Editing a nanobody against 3-alpha-(or 20-beta)-hydroxysteroid dehydrogenase

The target was a bacterial 3-alpha-(or 20-beta)-hydroxysteroid dehydrogenase.

Target sequence: MELSGQVAVVTGGASGLGLATTQALRAAGAKVVILDLPRSDGQRLEDEDPANIRFAPADVRKEEQVSAALDIAAELGPLRVAVNCAGTGAGIRVVSKTGPHPLADFQRVIDINLVGSFNVIRLAAERMQQQPLLGEERGVIINTASVAAYDGQIGQAAYSASKSGIVGLTLPVARELASTQIRVNTIAPGLFDTPLLASLPEAARQSLGQQVPHPSRLGNPAEYAALVAHIVSNPMINGETIRVDGAIRMTAR

Starting nanobody, numbered sequentially along the chain: QVQLQESGGGLVQAGGSLRLSCKASGITLKFDIMTWYRQAPGKERELVALILLDGFTHTVDSVKGRFTISRDNVQNTVYLEMNNLKPEDTAVYYCNAYLVRQKKEYWGQGTQVTVSS

Computed backbone of the complex, before any changes:
Amino acid sequence: MELSGQVAVVTGGASGLGLATTQALRAAGAKVVILDLPRSDGQRLEDEDPANIRFAPADVRKEEQVSAALDIAAELGPLRVAVNCAGTGAGIRVVSKTGPHPLADFQRVIDINLVGSFNVIRLAAERMQQQPLLGEERGVIINTASVAAYDGQIGQAAYSASKSGIVGLTLPVARELASTQIRVNTIAPGLFDTPLLASLPEAARQSLGQQVPHPSRLGNPAEYAALVAHIVSNPMINGETIRVDGAIRMTAR
Amino acid sequence: QVQLQESGGGLVQAGGSLRLSCKASGITLKFDIMTWYRQAPGKERELVALILLDGFTHTVDSVKGRFTISRDNVQNTVYLEMNNLKPEDTAVYYCNAYLVRQKKEYWGQGTQVTVSS
Repeated sequence: MELSGQVAVVTGGASGLGLATTQALRAAGAKVVILDLPRSDGQRLEDEDPANIRFAPADVRKEEQVSAALDIAAELGPLRVAVNCAGTGAGIRVVSKTGPHPLADFQRVIDINLVGSFNVIRLAAERMQQQPLLGEERGVIINTASVAAYDGQIGQAAYSASKSGIVGLTLPVARELASTQIRVNTIAPGLFDTPLLASLPEAARQSLGQQVPHPSRLGNPAEYAALVAHIVSNPMINGETIRVDGAIRMTAR
Repeated sequence: QVQLQESGGGLVQAGGSLRLSCKASGITLKFDIMTWYRQAPGKERELVALILLDGFTHTVDSVKGRFTISRDNVQNTVYLEMNNLKPEDTAVYYCNAYLVRQKKEYWGQGTQVTVSS
């Protein structure tokens, strides 16, 4: 799918993997709506490229806020791409000395990562299916899971469950939306050099990168975004989850 | 005023165990990264272990299998469980915490761990 004159929405698009995705889709000729929290860098990014980037402050859990972001996208042109990069975590043991895992913390991770991704999928797909065909298809939706969906560590029960749920929904949603020529795929990244990890000294970042078999370093966010751009350009990739992780298999601890 | 307070250091014999704690006060936000560093006399401060908000942990090779980092977000505390201690583990251990969005970094004052042979 060629993106010149088309519109993409990127959740969590103001930082990390989402920002790299925003930049790659812009380089491919798309206008991008950044769907991110009000206190994110989204406004600054719009101010730097106001013709092609719009900030839509929104919580992915809130239908009205996501719908408003998609209305902004409709003002820019045909919505063709949605990328779910927004997420959160909670590092809490199932049982600790202070008691069982608080159920509310578990629910919050599920609500943001899994329910929030699905909320964007369902609302974006409704808009995409009303677009004319661009070549042989109407739209592409890409979700972000994690290698923790497969190799989750002790303390990651909520995060792993939410990311596994994203993996699990990918094929059934792709099959349903096939009748309207919308593809749905998921990327499961390993360890990437985002602002989260960039706060660490270089020696610590190198130590983290040594867990990766090859290349033995942290992934560059541009490498994640390159796969996003490729999925958009390759119609035979549909209903799949792709690990991008340098063959890491996380240890239990 | 945000403060990190380490505790649980002390003198221990080789092969022994200690549990370090670092309690954060004066803040309601959950830190994105909590980290243990150590500094032996005359050496640079080095990473020991870190834990992310999503529960991901990393422990450096020199202590892997012996040290375990964990966090309790309800009590806003990070722990370092140190087993099978060796004389080369002797250092001041520092707690560090970071808020990515706010670009704020906090350090504790350190706690001494001394491992006798």

Nothing was measured; all structures and effects on binding are computed predictions.

Step 1 made three edits in the binder's CDR2, L53->K/D54->M/H58->Y. L53 had formed backbone hydrogen bonds with target A90 and G91. D54 had touched target G89 and Y159, with a backbone hydrogen bond to Q156, while H58 had lain against target L208 and hydrogen-bonded to S207 and Q211. The calculation strongly favored the combination, which became the running best.

In a shifted pose, K53 kept the G91 bond and rested on A90. M54 fitted against target G89, A90, Q156 and Y159, and Y58 moved onto target A203 and A204. Binder K30, L50 and L52 gained contacts with target A90, P201 and L200, respectively, although binder L47 and F56 gave up some packing. Methionine probably suited its largely nonpolar surroundings better than a charged aspartate, but this step alone could not apportion the credit.

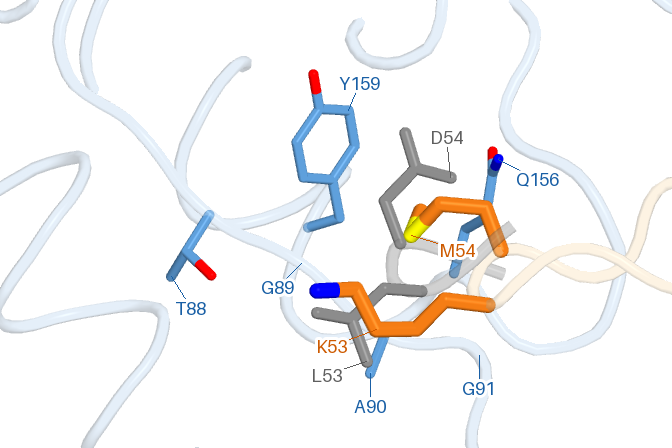
Binder edits D54->M/L53->K near target G89, A90, G91, Q156 and Y159, with old side chains gray, new ones orange and target residues blue. Throughout, dashed lines are the polar contacts of just the one model drawn; only those that persist from model to model count as bonds in the text.

Step 2 applied M54->D/T57->R/Y58->H to that design. M54 had sat against target G89, A90, Q156 and Y159, and Y58 against A203 and A204, while T57 had no lasting partner. The predicted effect was strongly negative, and the edits were dropped. R57 reached target Q153, I154 and R253, and H58 returned to S207, L208 and Q211. D54 lost target A90 and Y159, and as the pose shifted, binder K30 lost A90 and a salt bridge to target D105. The arginine's new contacts apparently could not offset the two reversions, though its own effect was not isolated.

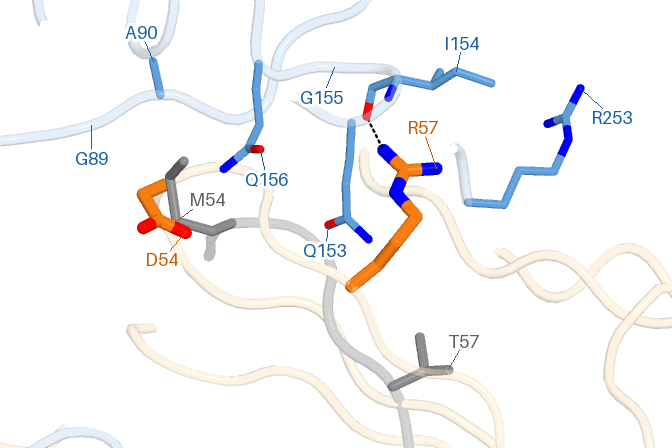
Binder edits M54->D/T57->R near target G89, A90, Q153, I154, Q156 and R253.

Step 3 was F56->M in CDR2, where the phenylalanine had touched only target L208. The edit was predicted to be helpful and joined the running best. M56 kept L208 and also reached target L191. A flexible hydrophobic chain may fit between these leucines more easily than a rigid ring.

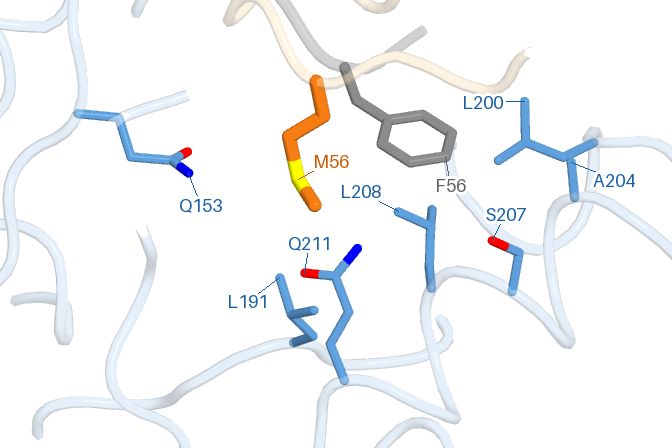
Binder edit F56->M among target Q153, L191, L200 and L208.

Step 4 tried Y58->M. In the updated running best, the tyrosine lay along a target helix at A203, A204 and S207. The calculation strongly disfavored the replacement. M58 held only A204, and binder K30 and K53 came away from target A90, as did binder L52 from target L200. A salt bridge appeared between binder E81 and target K97 but did not compensate. The broad ring may have helped seat the whole binder.

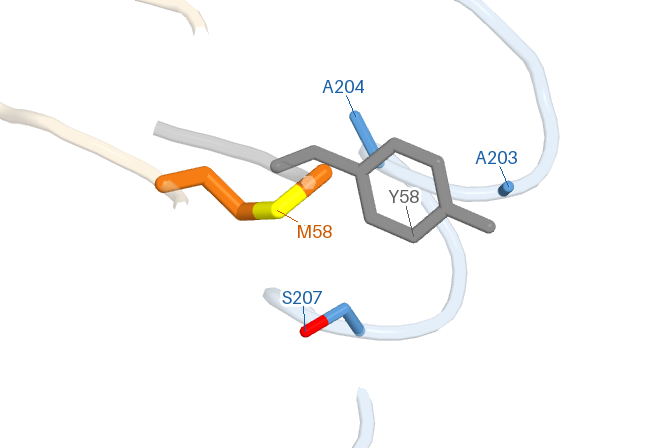
Binder edit Y58->M beside target A203, A204 and S207.

Step 5 combined M56->I/Y58->L/V100->I. M56 had touched target L191 and L208, Y58 the helix around A204, and V100, in CDR3, target P195 and L196. Together the edits were predicted to be very harmful. The variant could not be placed reliably on the target, so there were no contacts to explain the result or single out an edit.

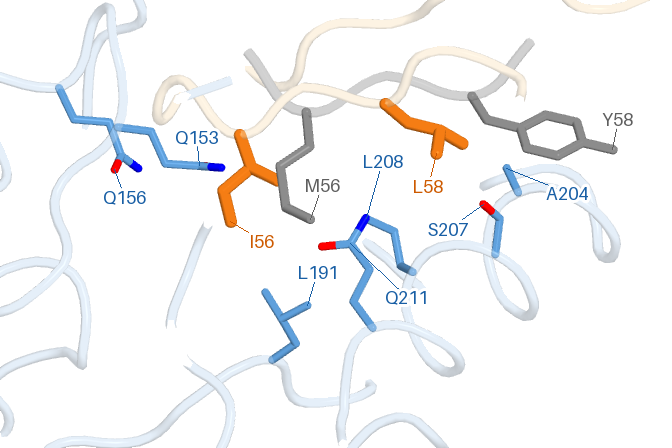
Binder edits Y58->L/M56->I with target L191, A204, S207 and L208.

Step 6, Y58->N, put a small amide in place of the ring that covered target A203, A204 and S207. Its predicted effect was large and negative. N58 hydrogen-bonded to the side chain and backbone of S207 and touched L208, but left both alanines. The same contacts with target A90 and L200 were lost as in step 4. Extra hydrogen bonds seemed a poor trade for covering this nonpolar patch.

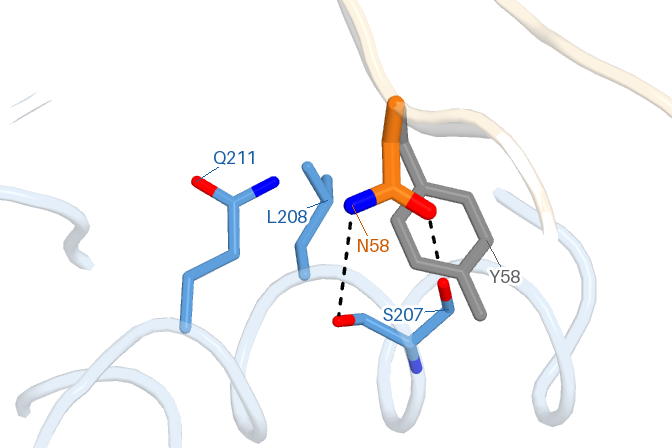
Binder edit Y58->N near target S207, L208 and Q211, with the old binder overlaid on the new pose.

Step 7 made Y58->H alone, exchanging the tyrosine on target A203, A204 and S207 for the starting residue. This was heavily disfavored by the calculation. H58 touched only A204, and the packing on target A90 and L200 thinned again. A smaller, more polar ring was apparently insufficient, which suggested that tyrosine had contributed to the gain in step 1.

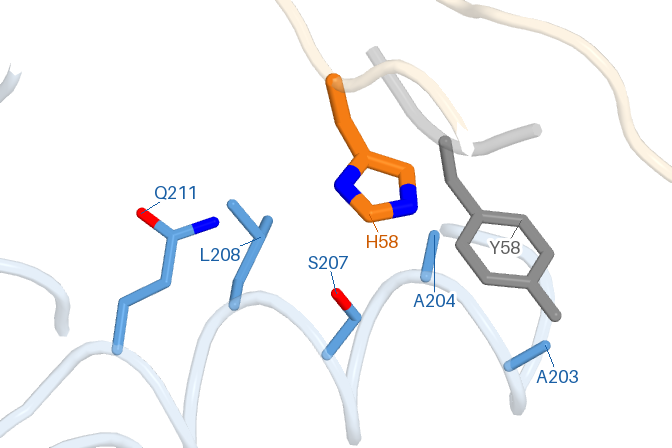
Binder edit Y58->H beside target A203, A204, S207, L208 and Q211.

Step 8 tested Y58->L by itself, again replacing the side chain on target A203, A204 and S207. Leucine was predicted to do substantial harm. It reached A204 and L208 but missed A203 and S207, with the same losses at target A90 and L200. Hydrophobicity alone did not seem to substitute for the ring's shape and reach.

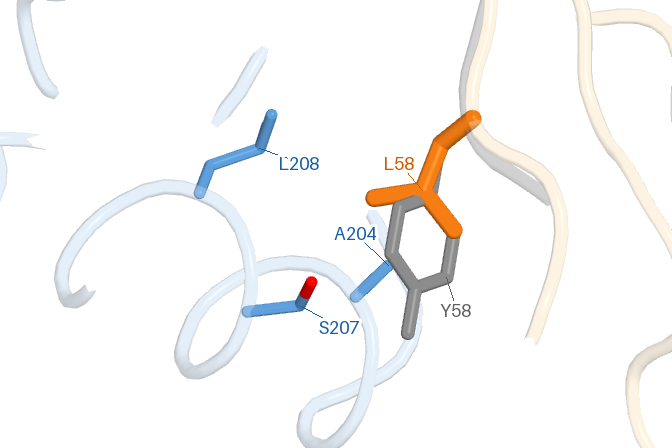
Binder edit Y58->L near target A204, S207 and L208, with the old binder superposed on the new pose.

Step 9 moved to CDR3 with Y98->F, where the tyrosine had rested on target S199. The edit was predicted to be harmless but brought no clear gain, so the running best kept Y98. F98 only grazed S199, suggesting that the hydroxyl added little.

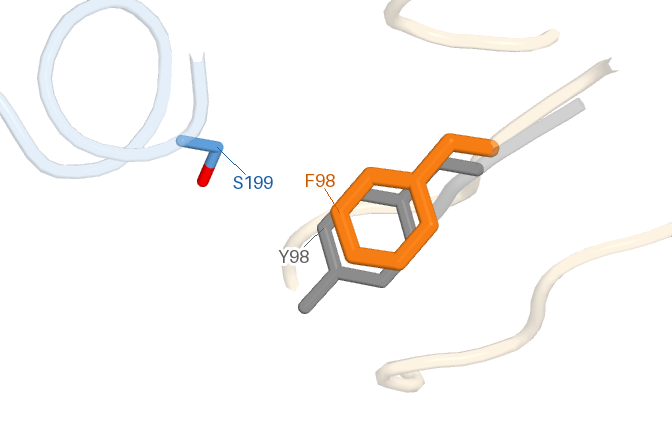
Binder edit Y98->F next to target S199.

Step 10 introduced I33->F/L52->A/K53->Y. I33, in CDR1, had touched target L196, S199 and L200, and L52, in CDR2, had shared both leucines. K53 had lain on target A90 with its backbone bonded to G91. The calculation disfavored the set by a wide margin. F33 kept both leucines, and Y53 kept A90 and the G91 bond while adding G89, but A52 made no persistent contact. Binder L50 and M56 also lost target P201 and L191, respectively. Shortening residue 52 was a plausible cause, although the edits were not separated.

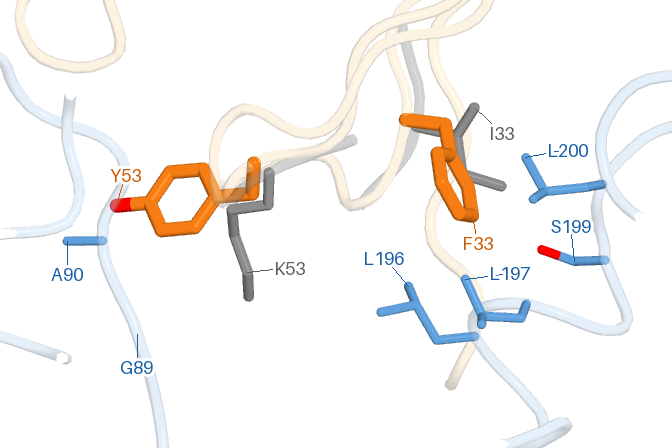
Binder edits I33->F/K53->Y with target G89, A90, L196, S199 and L200.

Step 11 took V100->I on its own, enlarging a side chain that had met target P195 and L196. The predicted effect was negative, and valine stayed. I100 retained L196 but lost P195, perhaps because the extra carbon spoiled a close fit against the helix.

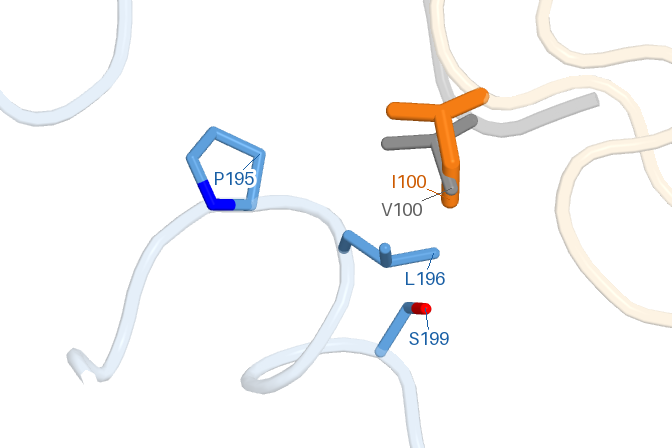
Binder edit V100->I beside target P195, L196 and S199.

Step 12 was L52->W, at the leucine that lay against target L196 and L200. It was predicted to be highly harmful. W52 found no stable partner, although binder D32 now touched L196. The indole was probably too bulky for this spot. Since alanine had also lost these contacts, the site appeared to need a medium-sized hydrophobic residue.

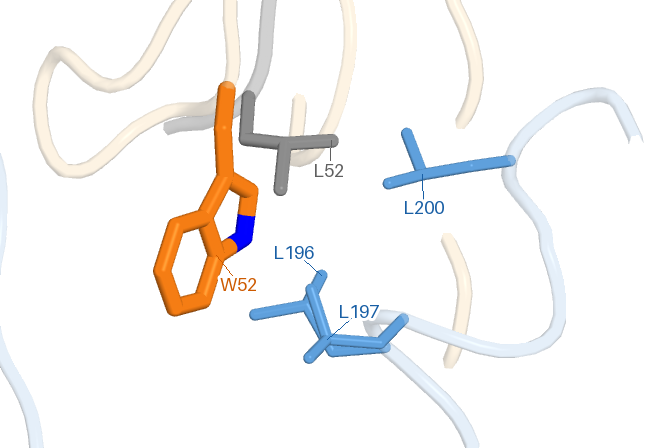
Binder edit L52->W near target L196, L197 and L200.

Step 13, Y58->W, substituted a larger ring for the tyrosine on target A203, A204 and S207. The calculation disfavored it, though less severely than the other replacements here. W58 kept A204 and S207 and hydrogen-bonded to the serine, but it missed A203, and the losses at target A90 and L200 recurred. A large aromatic face seemed to reproduce part of tyrosine's fit.

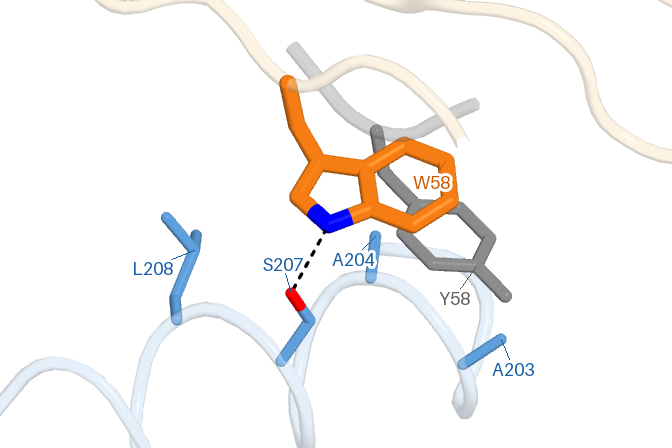
Binder edit Y58->W beside target A203, A204, S207 and L208.

Step 14 isolated M54->D, at the methionine that touched target G89, A90, Q156 and Y159. A strongly negative effect was predicted. D54 retained only Y159, binder K30 and K53 left target A90, and the backbone bond from K53 to target G91 broke. Aspartate is shorter and costly to remove from water, which may have unsettled the neighboring loop. This supported a role for M54 in the gain at step 1.

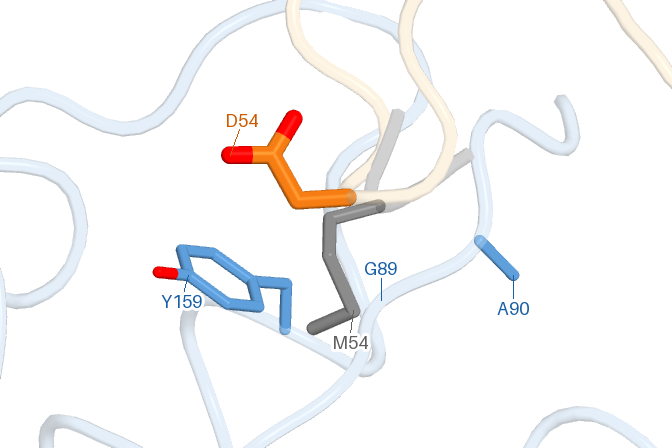
Binder edit M54->D near target G89, A90 and Y159, with the old binder laid over the new pose.

Step 15 combined D32->Y/M56->L/Y58->H. D32, in CDR1, had only brushed target L196, while M56 had touched target L191 and L208, and Y58 the helix around A204. The set was strongly disfavored by the calculation. No dependable binding pose emerged, so contacts offered no explanation. Histidine at 58 had been costly alone and might have accounted for the result, leaving the other edits unjudged.

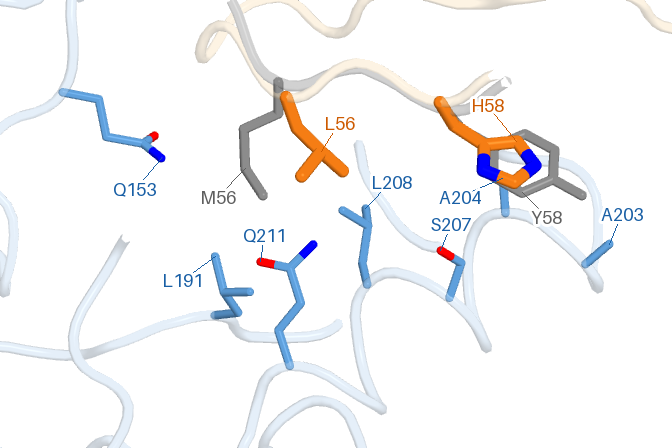
Binder edits Y58->H/M56->L near target L191, A203, A204, S207 and L208, with the variant overlaid on the earlier design's pose.

Step 16 tried D32->P, at the aspartate in marginal contact with target L196. Proline was predicted to be harmful and was not kept. Its contact with L196 was just as faint, but binder K30 lost target A90. Proline restricts the backbone, so the cost may have come from the shape of CDR1.

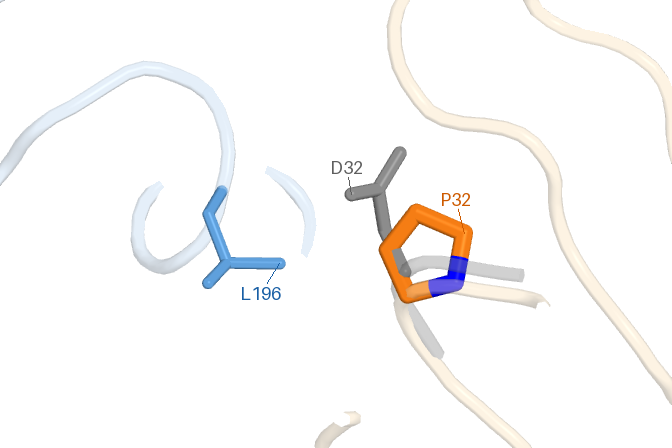
Binder edit D32->P next to target L196.

Step 17 made I33->P, where the isoleucine had rested on target L196, S199 and L200. The predicted effect was sharply negative. The modelled complex was too uncertain for its contacts to be read. Proline could have both removed hydrophobic packing and distorted CDR1, but that remained a guess.

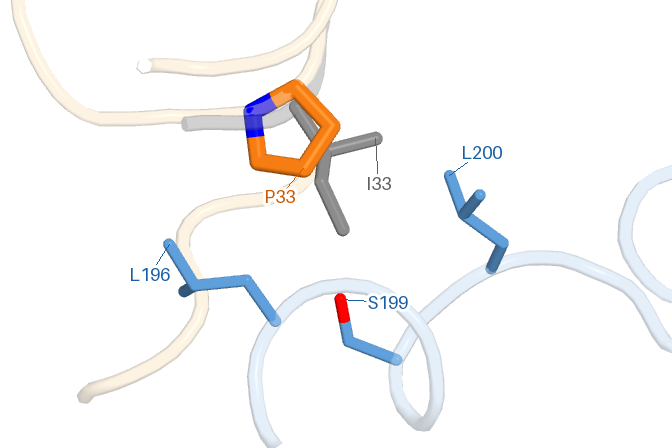
Binder edit I33->P with target L196, S199 and L200.

The best design overall was the running best from step 3, carrying L53->K/D54->M/F56->M/H58->Y. The calculation strongly favored it over the start, and its interface was predicted with confidence.

Final sequence: QVQLQESGGGLVQAGGSLRLSCKASGITLKFDIMTWYRQAPGKERELVALILKMGMTYTVDSVKGRFTISRDNVQNTVYLEMNNLKPEDTAVYYCNAYLVRQKKEYWGQGTQVTVSS

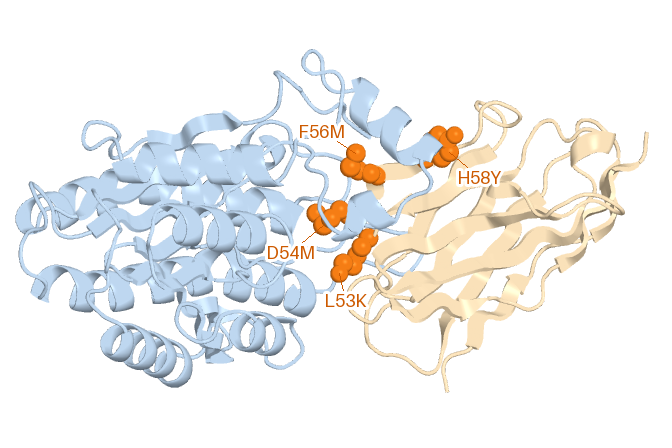
The whole final complex, with the target pale blue, the binder pale orange and the side chains that differ from the start as orange spheres.

For this target, the predictions favored closely fitted, mostly hydrophobic packing led by CDR2. Binder position 58 did best with tyrosine across target A203, A204 and S207. Position 54 preferred methionine to aspartate against target G89, A90, Q156 and Y159, and position 56 preferred methionine to phenylalanine at target L191 and L208. Binder I33, L50, L52 and V100 covered the target stretch from P195 to P201 with moderately sized aliphatic side chains. Position 53 bonded to target G91 through its backbone, and lysine's own contribution was never isolated. Binder framework residues 72 to 75 added contacts with target G91, I92, T98 and P102 but were not edited, while position 98 accepted either tyrosine or phenylalanine.

The predictions argued against replacing binder Y58, returning aspartate to 54, enlarging L52 or V100, and placing proline at 32 or 33. Shrinking L52 was also suspect, though it was tried only in combination. New hydrogen bonds or salt bridges did not rescue variants that gave up the existing packing.